Changes to a minibinder against a bacterial GNAT acetyltransferase

The target is a bacterial protein containing a GNAT acetyltransferase domain, and the sequence shown may be just one domain of a larger protein. The site combines a few strands, a glycine-rich loop and parts of two helices. The binder is a helical miniprotein of 69 residues.

Target sequence: MMIYRELYLDEINPELFSNFQRRQNVTKCFRKVDGEWLIKDIAFVDDWAEQEYEELNEYLKNTITTNGLVVGAFVDGKLKGFASIEATLFGKHNQYMDLSNIHVSQDLRGKGIGKELFQRAKAYAKKHGAQKLYISAHSAIESQAFYRAMGCVEAEEYSKEHVEKEPCDCQLECRL

Starting binder sequence: MEKKALEIIYKYVKAYYENNYGDSSEELAEAYEYLKEKNPDLANKFFGAAFFDKEELKEMLEILEKMIQ

Predicted complex (target, then binder):
Amino acid sequence: MMIYRELYLDEINPELFSNFQRRQNVTKCFRKVDGEWLIKDIAFVDDWAEQEYEELNEYLKNTITTNGLVVGAFVDGKLKGFASIEATLFGKHNQYMDLSNIHVSQDLRGKGIGKELFQRAKAYAKKHGAQKLYISAHSAIESQAFYRAMGCVEAEEYSKEHVEKEPCDCQLECRL
Amino acid sequence: MEKKALEIIYKYVKAYYENNYGDSSEELAEAYEYLKEKNPDLANKFFGAAFFDKEELKEMLEILEKMIQ
């Protein structure tokens, strides 16, 4: 039983993620070298520990208290996917809203959750006046393939904040 | 070489269709680079398999089967 719904502030706690598996095995990533995007042999495992979940909880509470959206995908009452969209319009023409998180639990991949969350993020951003989503996106080739399949392209205007905080991310945008 | 690359991609997409997950590998990344030059839209669809549903994965497998022929 899969349900997509908005999360509320009082739901954002460590127990929310008790059945969530943030694990991604990475072997190759995009890197920008002399203005060209190249695929590099950069291997690691992304896996969240207690500290990462604590930081995530604070981030998502802030998203909600600043009038953004947190959407959850629940399977049999357990959180297995989520996305967060920040309310602030930004960019030179106020064209962007930030898709700040989108994750699917490792055990529920291949079931369309990521696509549904992305589409809900687009709908929310369009309803609230944005012309484009902005994504500071994980550089792994599989992640990039997903974003490109969803219609993302390199951002025309880079966010200085994201570039400084996530220098290895690919800065993407998606027209709404 | 093209057929081998497509067969590697097929196994990757099929792993998600069967409720397993596909592991990233150097061979898979090389297959992606090959297909991306020829057909970037299909390459991105196939390599985004983790994020699509079973109906979409089935369609991808059918396309890959025809391309391998």
């Amino acid at each position: 039983m899969m349900i997509y719904r908005e999360l509320y502030l009082d739901e954002i706690n460590p127990e929310l993620f008790s059945n969530f598996q943030r694990r991604q095995n990475v072997t190759k990533c995009f890197r920008k070298v002399d203005g060209e995007w190249l695929i590099k042999d950069i291997a690691f495992v992304d896996d969240w520990a207690e500290q990462e979940y604590e930081e995530l909880n604070e981030y998502l509470k802030n998203t909600i208290t600043t009038n953004g959206l947190v959407v959850g995908a629940f399977v049999d009452g357990k959180l297995k996917g989520f996305a967060s969209i920040e309310a602030t319009l930004f960019g030179k023409h106020n064209q962007y809203m930030d898709l700040s998180n989108i994750h699917v639990s490792q055990d529920l991949r291949g079931k369309g959750i990521g696509k549904e969350l992305f589409q809900r993020a687009k709908a929310y951003a369009k309803k609230h006046g944005a012309q484009k989503l902005y994504i500071s996106a994980h550089s792994a080739i599989e992640s990039q393939a997903f974003y490109r399949a969803m219609g993302c392209v390199e951002a025309e205007e880079y966010s200085k904040e994201h570039v400084e905080k996530e220098p290895c991310d690919c800065q993407l945008e998606c027209r709404l | 070489m093209e057929k081998k690359a497509l067969e590697i991609i097929y196994k990757y997409v099929k792993a998600y269709y069967e409720n397993n997950y596909g592991d990233s590998s150097e061979e898979l990344a090389e297959a992606y680079e090959y297909l991306k030059e020829k057909n970037p839209d299909l390459a991105n669809k196939f390599f985004g398999a983790a994020f699509f549903d079973k109906e979409e994965l089935k369609e991808m497998l059918e396309i890959l089967e025809k391309m391998i022929q």

All the structures and binding effects described here are predictions, and none has been measured.

In the starting model, the binder's second helix lies against the target's strands, near Lys28, Phe30 and Ile39. Its third helix meets the target helix that carries Ala145 and Phe146. Binder residues Ala50 to Phe52 form main-chain hydrogen bonds with the target's glycine-rich stretch, from Gly110 to Lys115. Each mutant is made from the running best and compared with it, beginning with this design.

1. The first change is Ala29Met, in the binder's second helix, where the alanine rests against target Lys28. The Ala29Met variant is predicted to bind the target far worse, and it is dropped. The model cannot place it reliably, so there are no new contacts to read. Probably a long side chain does not fit where the helix comes this close to the target's strands.

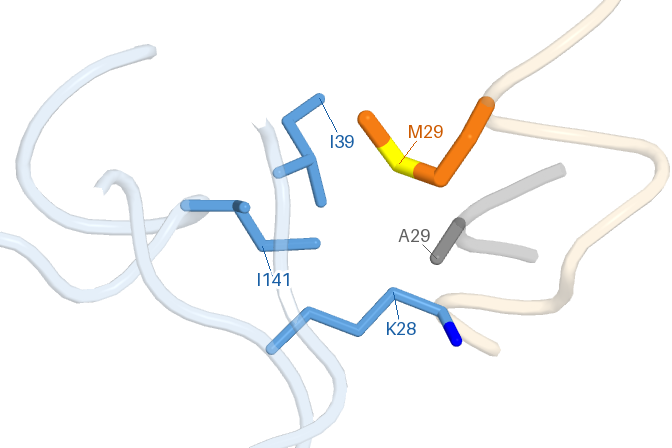
Ala29Met near target Lys28, Ile39 and Ile141, with the old side chain in gray, the new one in orange and the target's residues in blue. In every panel, a dashed line is a polar contact in that particular model; the discussion ignores those that don't recur across predictions.

2. Glu26Gln+Glu56Gln neutralizes two binder acids: Glu26, in the second helix, grazes target Lys28, while Glu56, in the fourth, forms a salt bridge with target Lys115. The predicted interaction between the target and this variant suffers badly, and the starting design stays. No dependable complex emerges. Losing the salt bridge is a plausible cause, though the two changes cannot be separated.

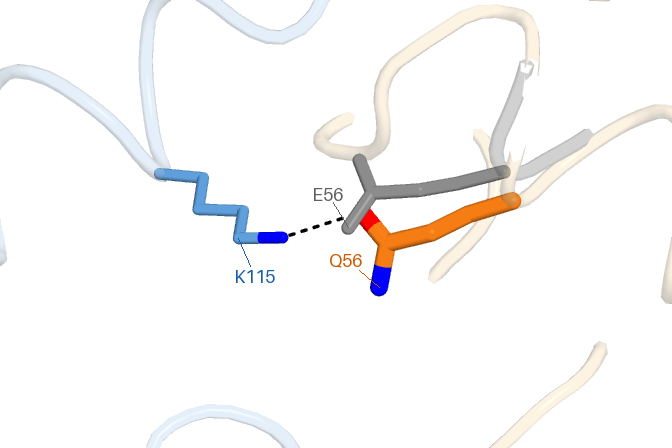
Glu56Gln beside target Lys115.

3. Glu26Phe puts an aromatic ring in place of the glutamate that grazes target Lys28. For this binder, Glu26Phe helps predicted binding, and the mutant becomes the running best. The ring lies against target Thr27, Lys28, Asp41 and Ala43. Nearby, binder Asp23 gains a hydrogen bond to target Asn25, and binder Ser24 trades its bond to target Thr27 for one to the backbone of Asn25. The ring likely covers surface that the glutamate left unused, since even polar residues such as threonine and lysine offer hydrocarbon to lean on.

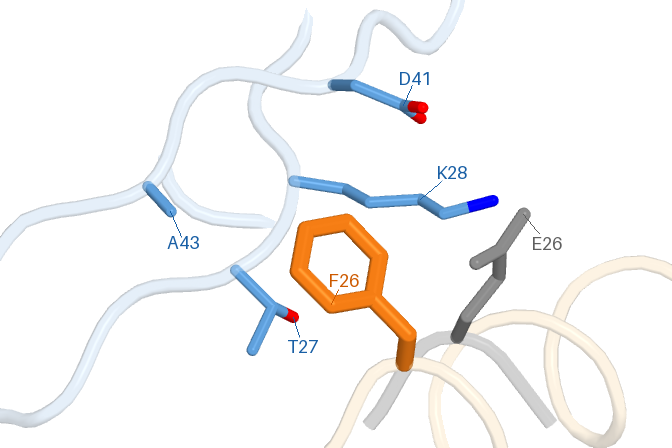
Glu26Phe among target Thr27, Lys28, Asp41 and Ala43.

4. Asn19Gln+Asp53Tyr alters two binder loops. Asn19 hydrogen-bonds to target Lys111, and Asp53 skims target Gly110, Lys111 and Gly112. The variant is expected to bind the target far worse and is set aside. Its position on the target is uncertain. The longer amide may spoil the hydrogen bond, or the tyrosine may crowd the glycine-rich loop.

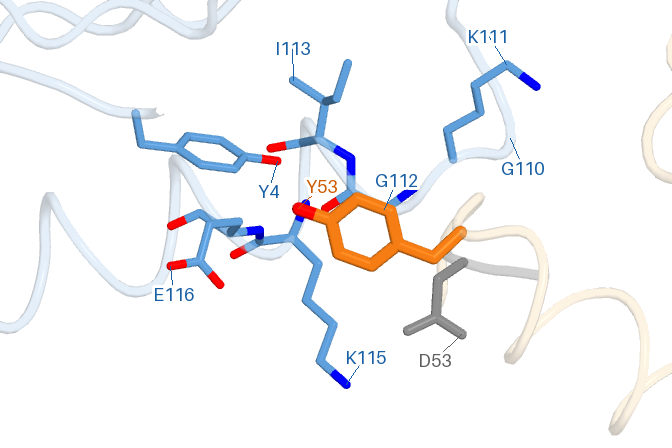
Asp53Tyr, laid onto the earlier design's pose, near target Tyr4, Gly110 to Ile113, Lys115 and Glu116.

5. In Phe47Trp+Glu56Lys, the binder's Phe47 sits in the third helix against target Ile141, Glu142 and Ala145, and its Glu56 pairs with target Lys115. The modelled interaction with the target suffers severely, so neither change is kept. There is no trustworthy structure to inspect. A lysine facing Lys115 would turn attraction into repulsion, and tryptophan may be too large to lie against the target helix. Either could be enough.

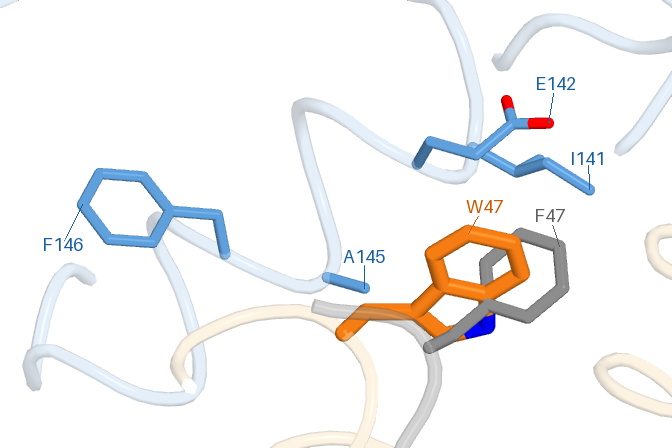
Phe47Trp, superposed on the earlier pose, with target Ile141, Glu142, Ala145 and Phe146.

6. Asn44Leu replaces an amide in the binder's third helix that touches target Ala145 and Arg148. For this binder, Asn44Leu greatly hinders computed binding, and the asparagine stays. The mutant finds no convincing placement. Leucine is only a little larger, so shape or polarity beside the arginine may matter, but the contacts do not explain so large a loss.

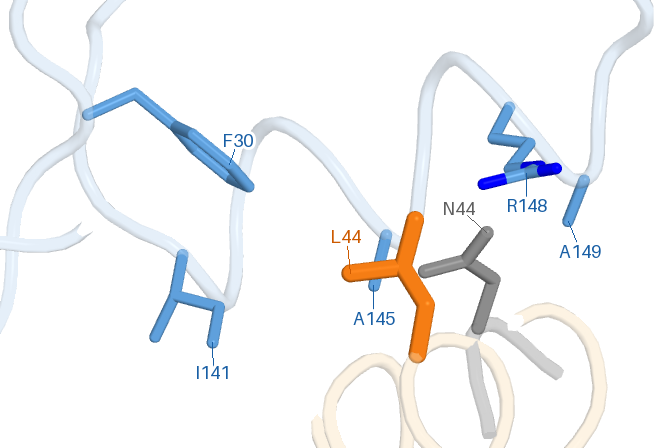
Asn44Leu with target Phe30, Ile141, Ala145, Arg148 and Ala149.

7. Asp23Gln+Leu57Trp changes a binder loop residue that hydrogen-bonds to target Asn25 and a fourth-helix leucine that lies on target Gly110. The variant is predicted to bind the target much worse and is discarded. The model leaves its binding mode unresolved. Contact with a glycine means contact with the main chain, which may leave no room for tryptophan, although the change at binder position 23 could also contribute.

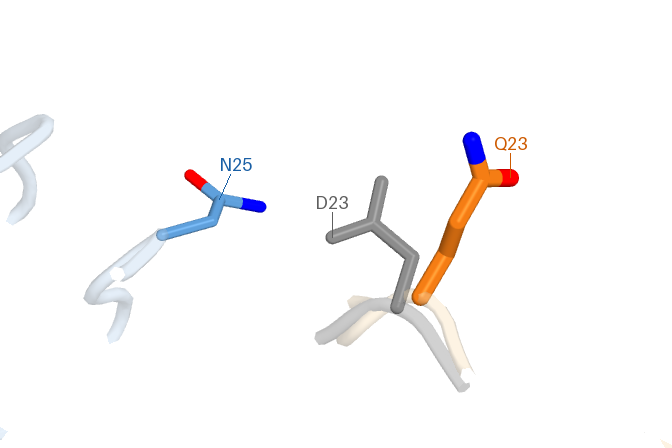
Asp23Gln, overlaid on the earlier pose, next to target Asn25.

8. Ala29Val returns to the binder alanine that rests on target Lys28, this time with a short, branched side chain. The predicted interaction between the target and the Ala29Val variant suffers heavily, and the running best is unchanged. Again no reliable complex forms. Together with the methionine result, this suggests very little spare room, and valine's modest taste for helices may add to the cost.

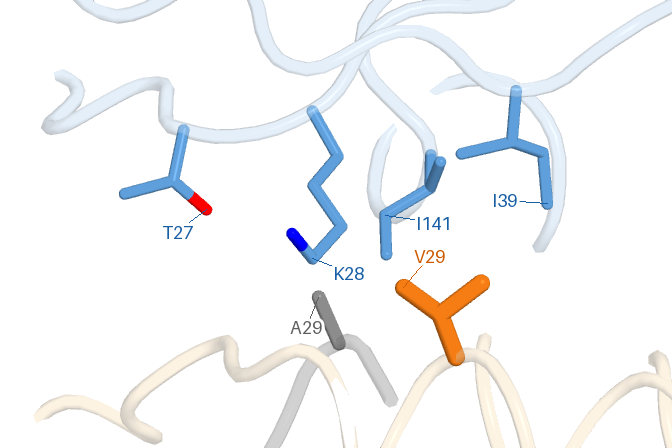
Ala29Val facing target Thr27, Lys28, Ile39 and Ile141.

9. Asn44Asp+Phe51Val makes two changes in the binder's third helix. Asn44 touches target Ala145 and Arg148, while Phe51 contacts target Val104, Gly114 and Phe146 and shares a main-chain hydrogen bond with target Lys115. For this binder, the pair strongly hinders predicted binding and is not carried forward. The model offers no settled arrangement. An acid near Arg148 might look attractive, but it could be costly to bury, and a β-branched valine could distort the bonded backbone. Neither change can be blamed alone.

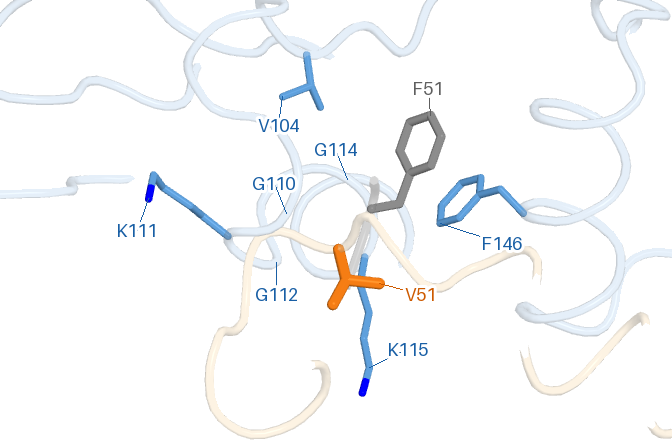
Phe51Val, laid onto the earlier pose, with target residues including Val104, Gly114, Lys115 and Phe146.

10. Glu30Leu replaces an acid in the binder's second helix that only brushes target Lys28. The Glu30Leu variant is computed to bind the target far worse, so the glutamate remains. The mutant cannot be positioned with confidence, and so slight a contact does not account for that. The charge may help at a distance from Lys28, or the binder may need a polar surface here.

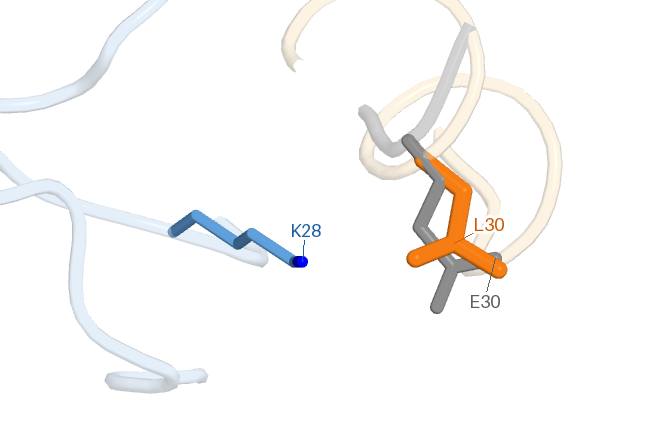
Glu30Leu, superposed on the earlier pose, near target Lys28.

11. Lys36Glu+Phe47Tyr reverses the charge of a second-helix lysine that leans on target Phe30, and adds a hydroxyl to the binder ring facing target Ile141, Glu142 and Ala145. The expected interaction with the target suffers greatly, and both changes are dropped. No credible pose results. Glutamate may be a poorer partner than lysine for an aromatic ring, or the hydroxyl may be buried without a hydrogen-bonding partner.

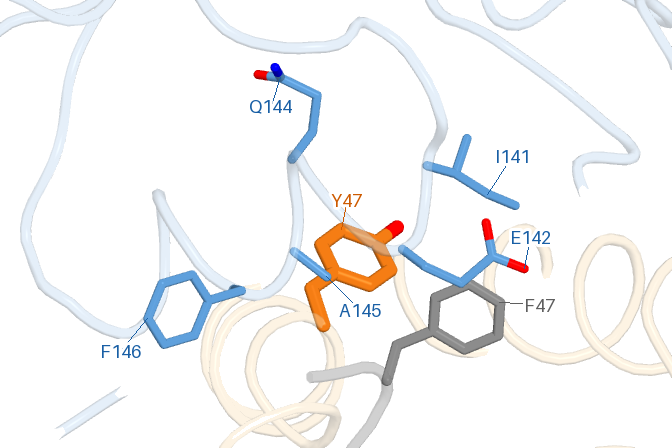
Phe47Tyr, overlaid on the earlier pose, with target Ile141, Glu142, Gln144, Ala145 and Phe146.

12. Asp53Gly removes the binder loop side chain that skims target Gly110, Lys111 and Gly112. For this binder, Asp53Gly helps modelled binding, and it joins Glu26Phe in the running best. The glycine touches the same residues just as lightly, but binder Phe52 now reaches target Phe146, while binder Phe51 loses contact with target Val104. The benefit is probably indirect: glycine allows backbone angles that other residues disfavor, which may let its neighbor settle more snugly.

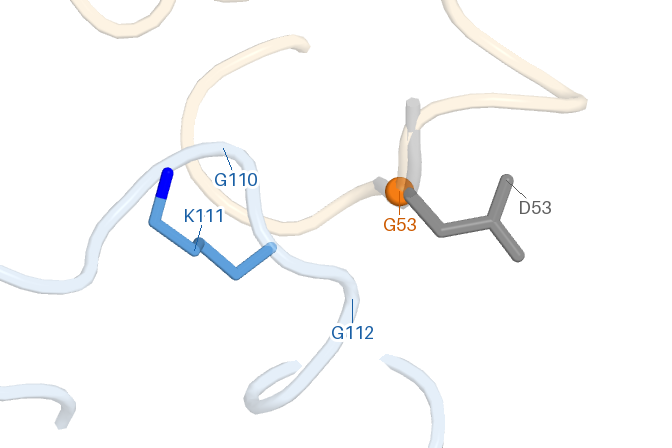
Asp53Gly beside target Gly110, Lys111 and Gly112.

13. Phe51Gly removes the binder ring that contacts target Gly114 and Phe146, at a residue whose main chain bonds to target Lys115. The Phe51Gly variant is predicted to bind the target about as well, and the running best keeps its phenylalanine. The main-chain bond survives without the ring. Binder Phe47 loses touch with target Ile141 and Glu142, and binder Ser24 switches from the backbone of target Asn25 to Thr27. The backbone at position 51 therefore seems to matter more than the ring.

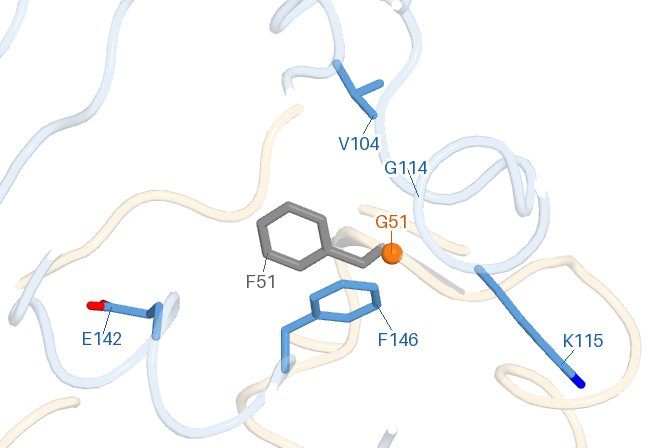
Phe51Gly with target Val104, Gly114, Lys115, Glu142 and Phe146.

14. Phe51Asp puts an acid in place of the same ring, next to target Gly114 and Phe146. The computed interaction between the target and this variant suffers drastically, and the change is rejected. The model no longer gives a definite complex. Since glycine is tolerated, the missing ring is unlikely to be the cause. More likely, a carboxylate pays heavily for shedding water in these largely nonpolar surroundings.

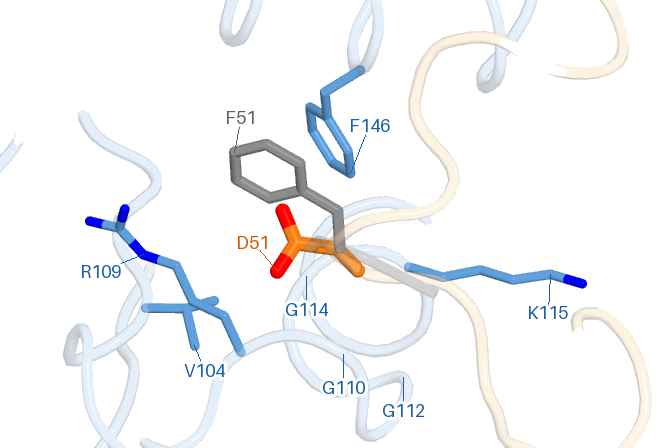
Phe51Asp among target residues including Val104, Arg109, Gly114, Lys115 and Phe146.

15. Tyr21Pro+Phe47Leu changes a binder loop tyrosine that rests on target Gln106, along with the ring facing target Ile141, Glu142 and Ala145. For this binder, the pair helps predicted binding, and both changes enter the running best. Pro21 makes no lasting contact with the target, while Leu47 keeps the phenylalanine's partners. Leucine may fit the helix surface more comfortably, which would agree with the losses in mutants carrying larger rings here. Proline may also stiffen the loop, so the credit cannot be assigned.

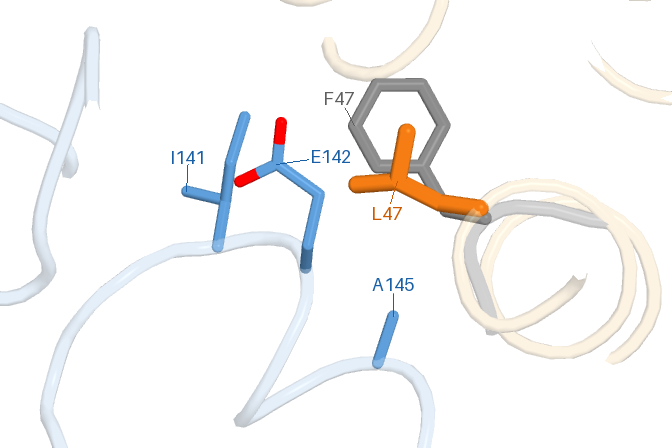
Phe47Leu against target Ile141, Glu142 and Ala145.

16. Ala29Gly takes away the binder methyl group that rests on target Lys28. The Ala29Gly variant is expected to bind the target about as well, and alanine is retained. Glycine only grazes target Lys28 and Ile141. Binder Ser24 and Ser25 gain hydrogen bonds to target Thr27 and binder Tyr32 meets target Ile39, while binder Phe26 loses target Ala43. These shifts may roughly cancel, and the position appears to need a small residue above all.

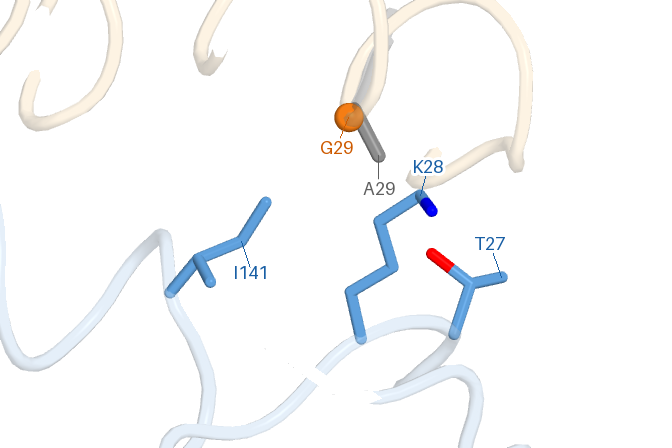
Ala29Gly near target Thr27, Lys28 and Ile141.

17. Ser24Val replaces a binder loop serine that hydrogen-bonds to target Glu142 and to the backbone of target Asn25. The predicted interaction between the target and the Ser24Val variant is essentially unaffected, so serine stays. Valine lies against Glu142 and makes a backbone hydrogen bond with target Thr27, while binder Asp23 takes up contact and a hydrogen bond with Asn25. This loop seems able to exchange one set of partners for another at little cost.

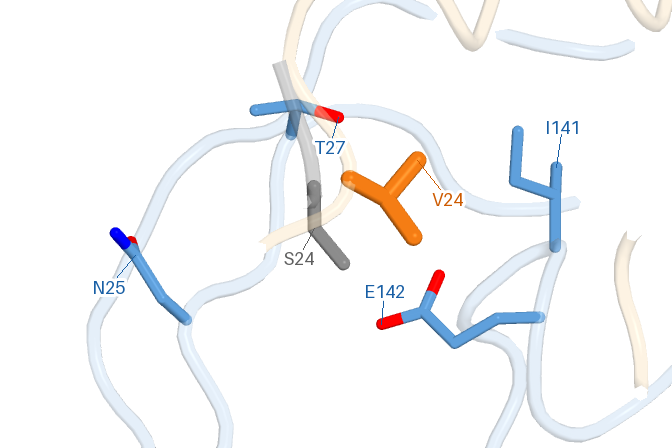
Ser24Val with target Asn25, Thr27, Ile141 and Glu142.

The best design overall is mutant 15, which carries Tyr21Pro+Glu26Phe+Phe47Leu+Asp53Gly. It is predicted to bind far better than the starting design, and its interface is modelled with confidence.

Final binder sequence: MEKKALEIIYKYVKAYYENNPGDSSFELAEAYEYLKEKNPDLANKFLGAAFFGKEELKEMLEILEKMIQ

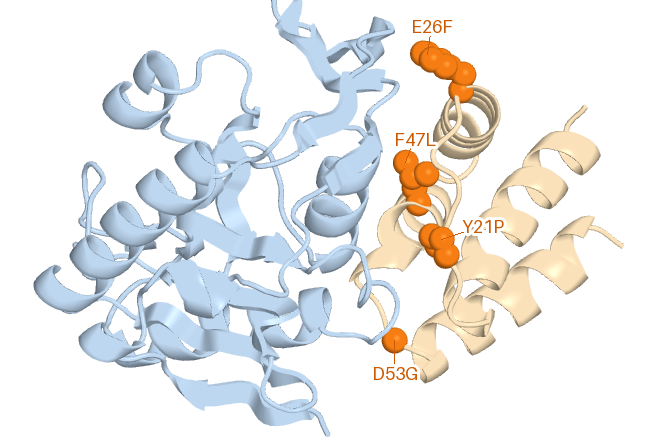
The whole final complex, with the target in pale blue, the binder in pale orange and the side chains that differ from the start as orange spheres.

Along the target's strands, the predictions favor phenylalanine at binder position 26, covering target Thr27, Lys28, Asp41 and Ala43, and alanine or glycine at binder position 29. They also favor keeping binder Glu30. In the final model, binder Glu33 forms a salt bridge with target Lys28 and binder Lys36 leans on target Phe30. Against the target helix bearing Ala145, the preferred design has asparagine at 44 and a moderately sized hydrophobic residue at 47, although leucine there appears only together with Pro21.

At the glycine-rich stretch, the modelled interface rests on main-chain hydrogen bonds from binder residues 50 to 52, with Phe52 reaching target Phe146, Ala149 and Met150 and glycine favored at 53. Around them, binder Tyr16 and Leu57 cover target Gly110, binder Asn19 bonds to target Lys111, and binder Glu56 pairs with target Lys115, though none of these four is tested alone. The ring at 51 and the hydroxyl at 24 appear dispensable.

The predictions argue against added bulk at binder position 29, leucine at 30 or 44, and an acid at 51. Less certainly, because the evidence comes from paired changes, they also disfavor larger aromatic side chains at 47, 53 and 57 and the loss of the negative charge at 56.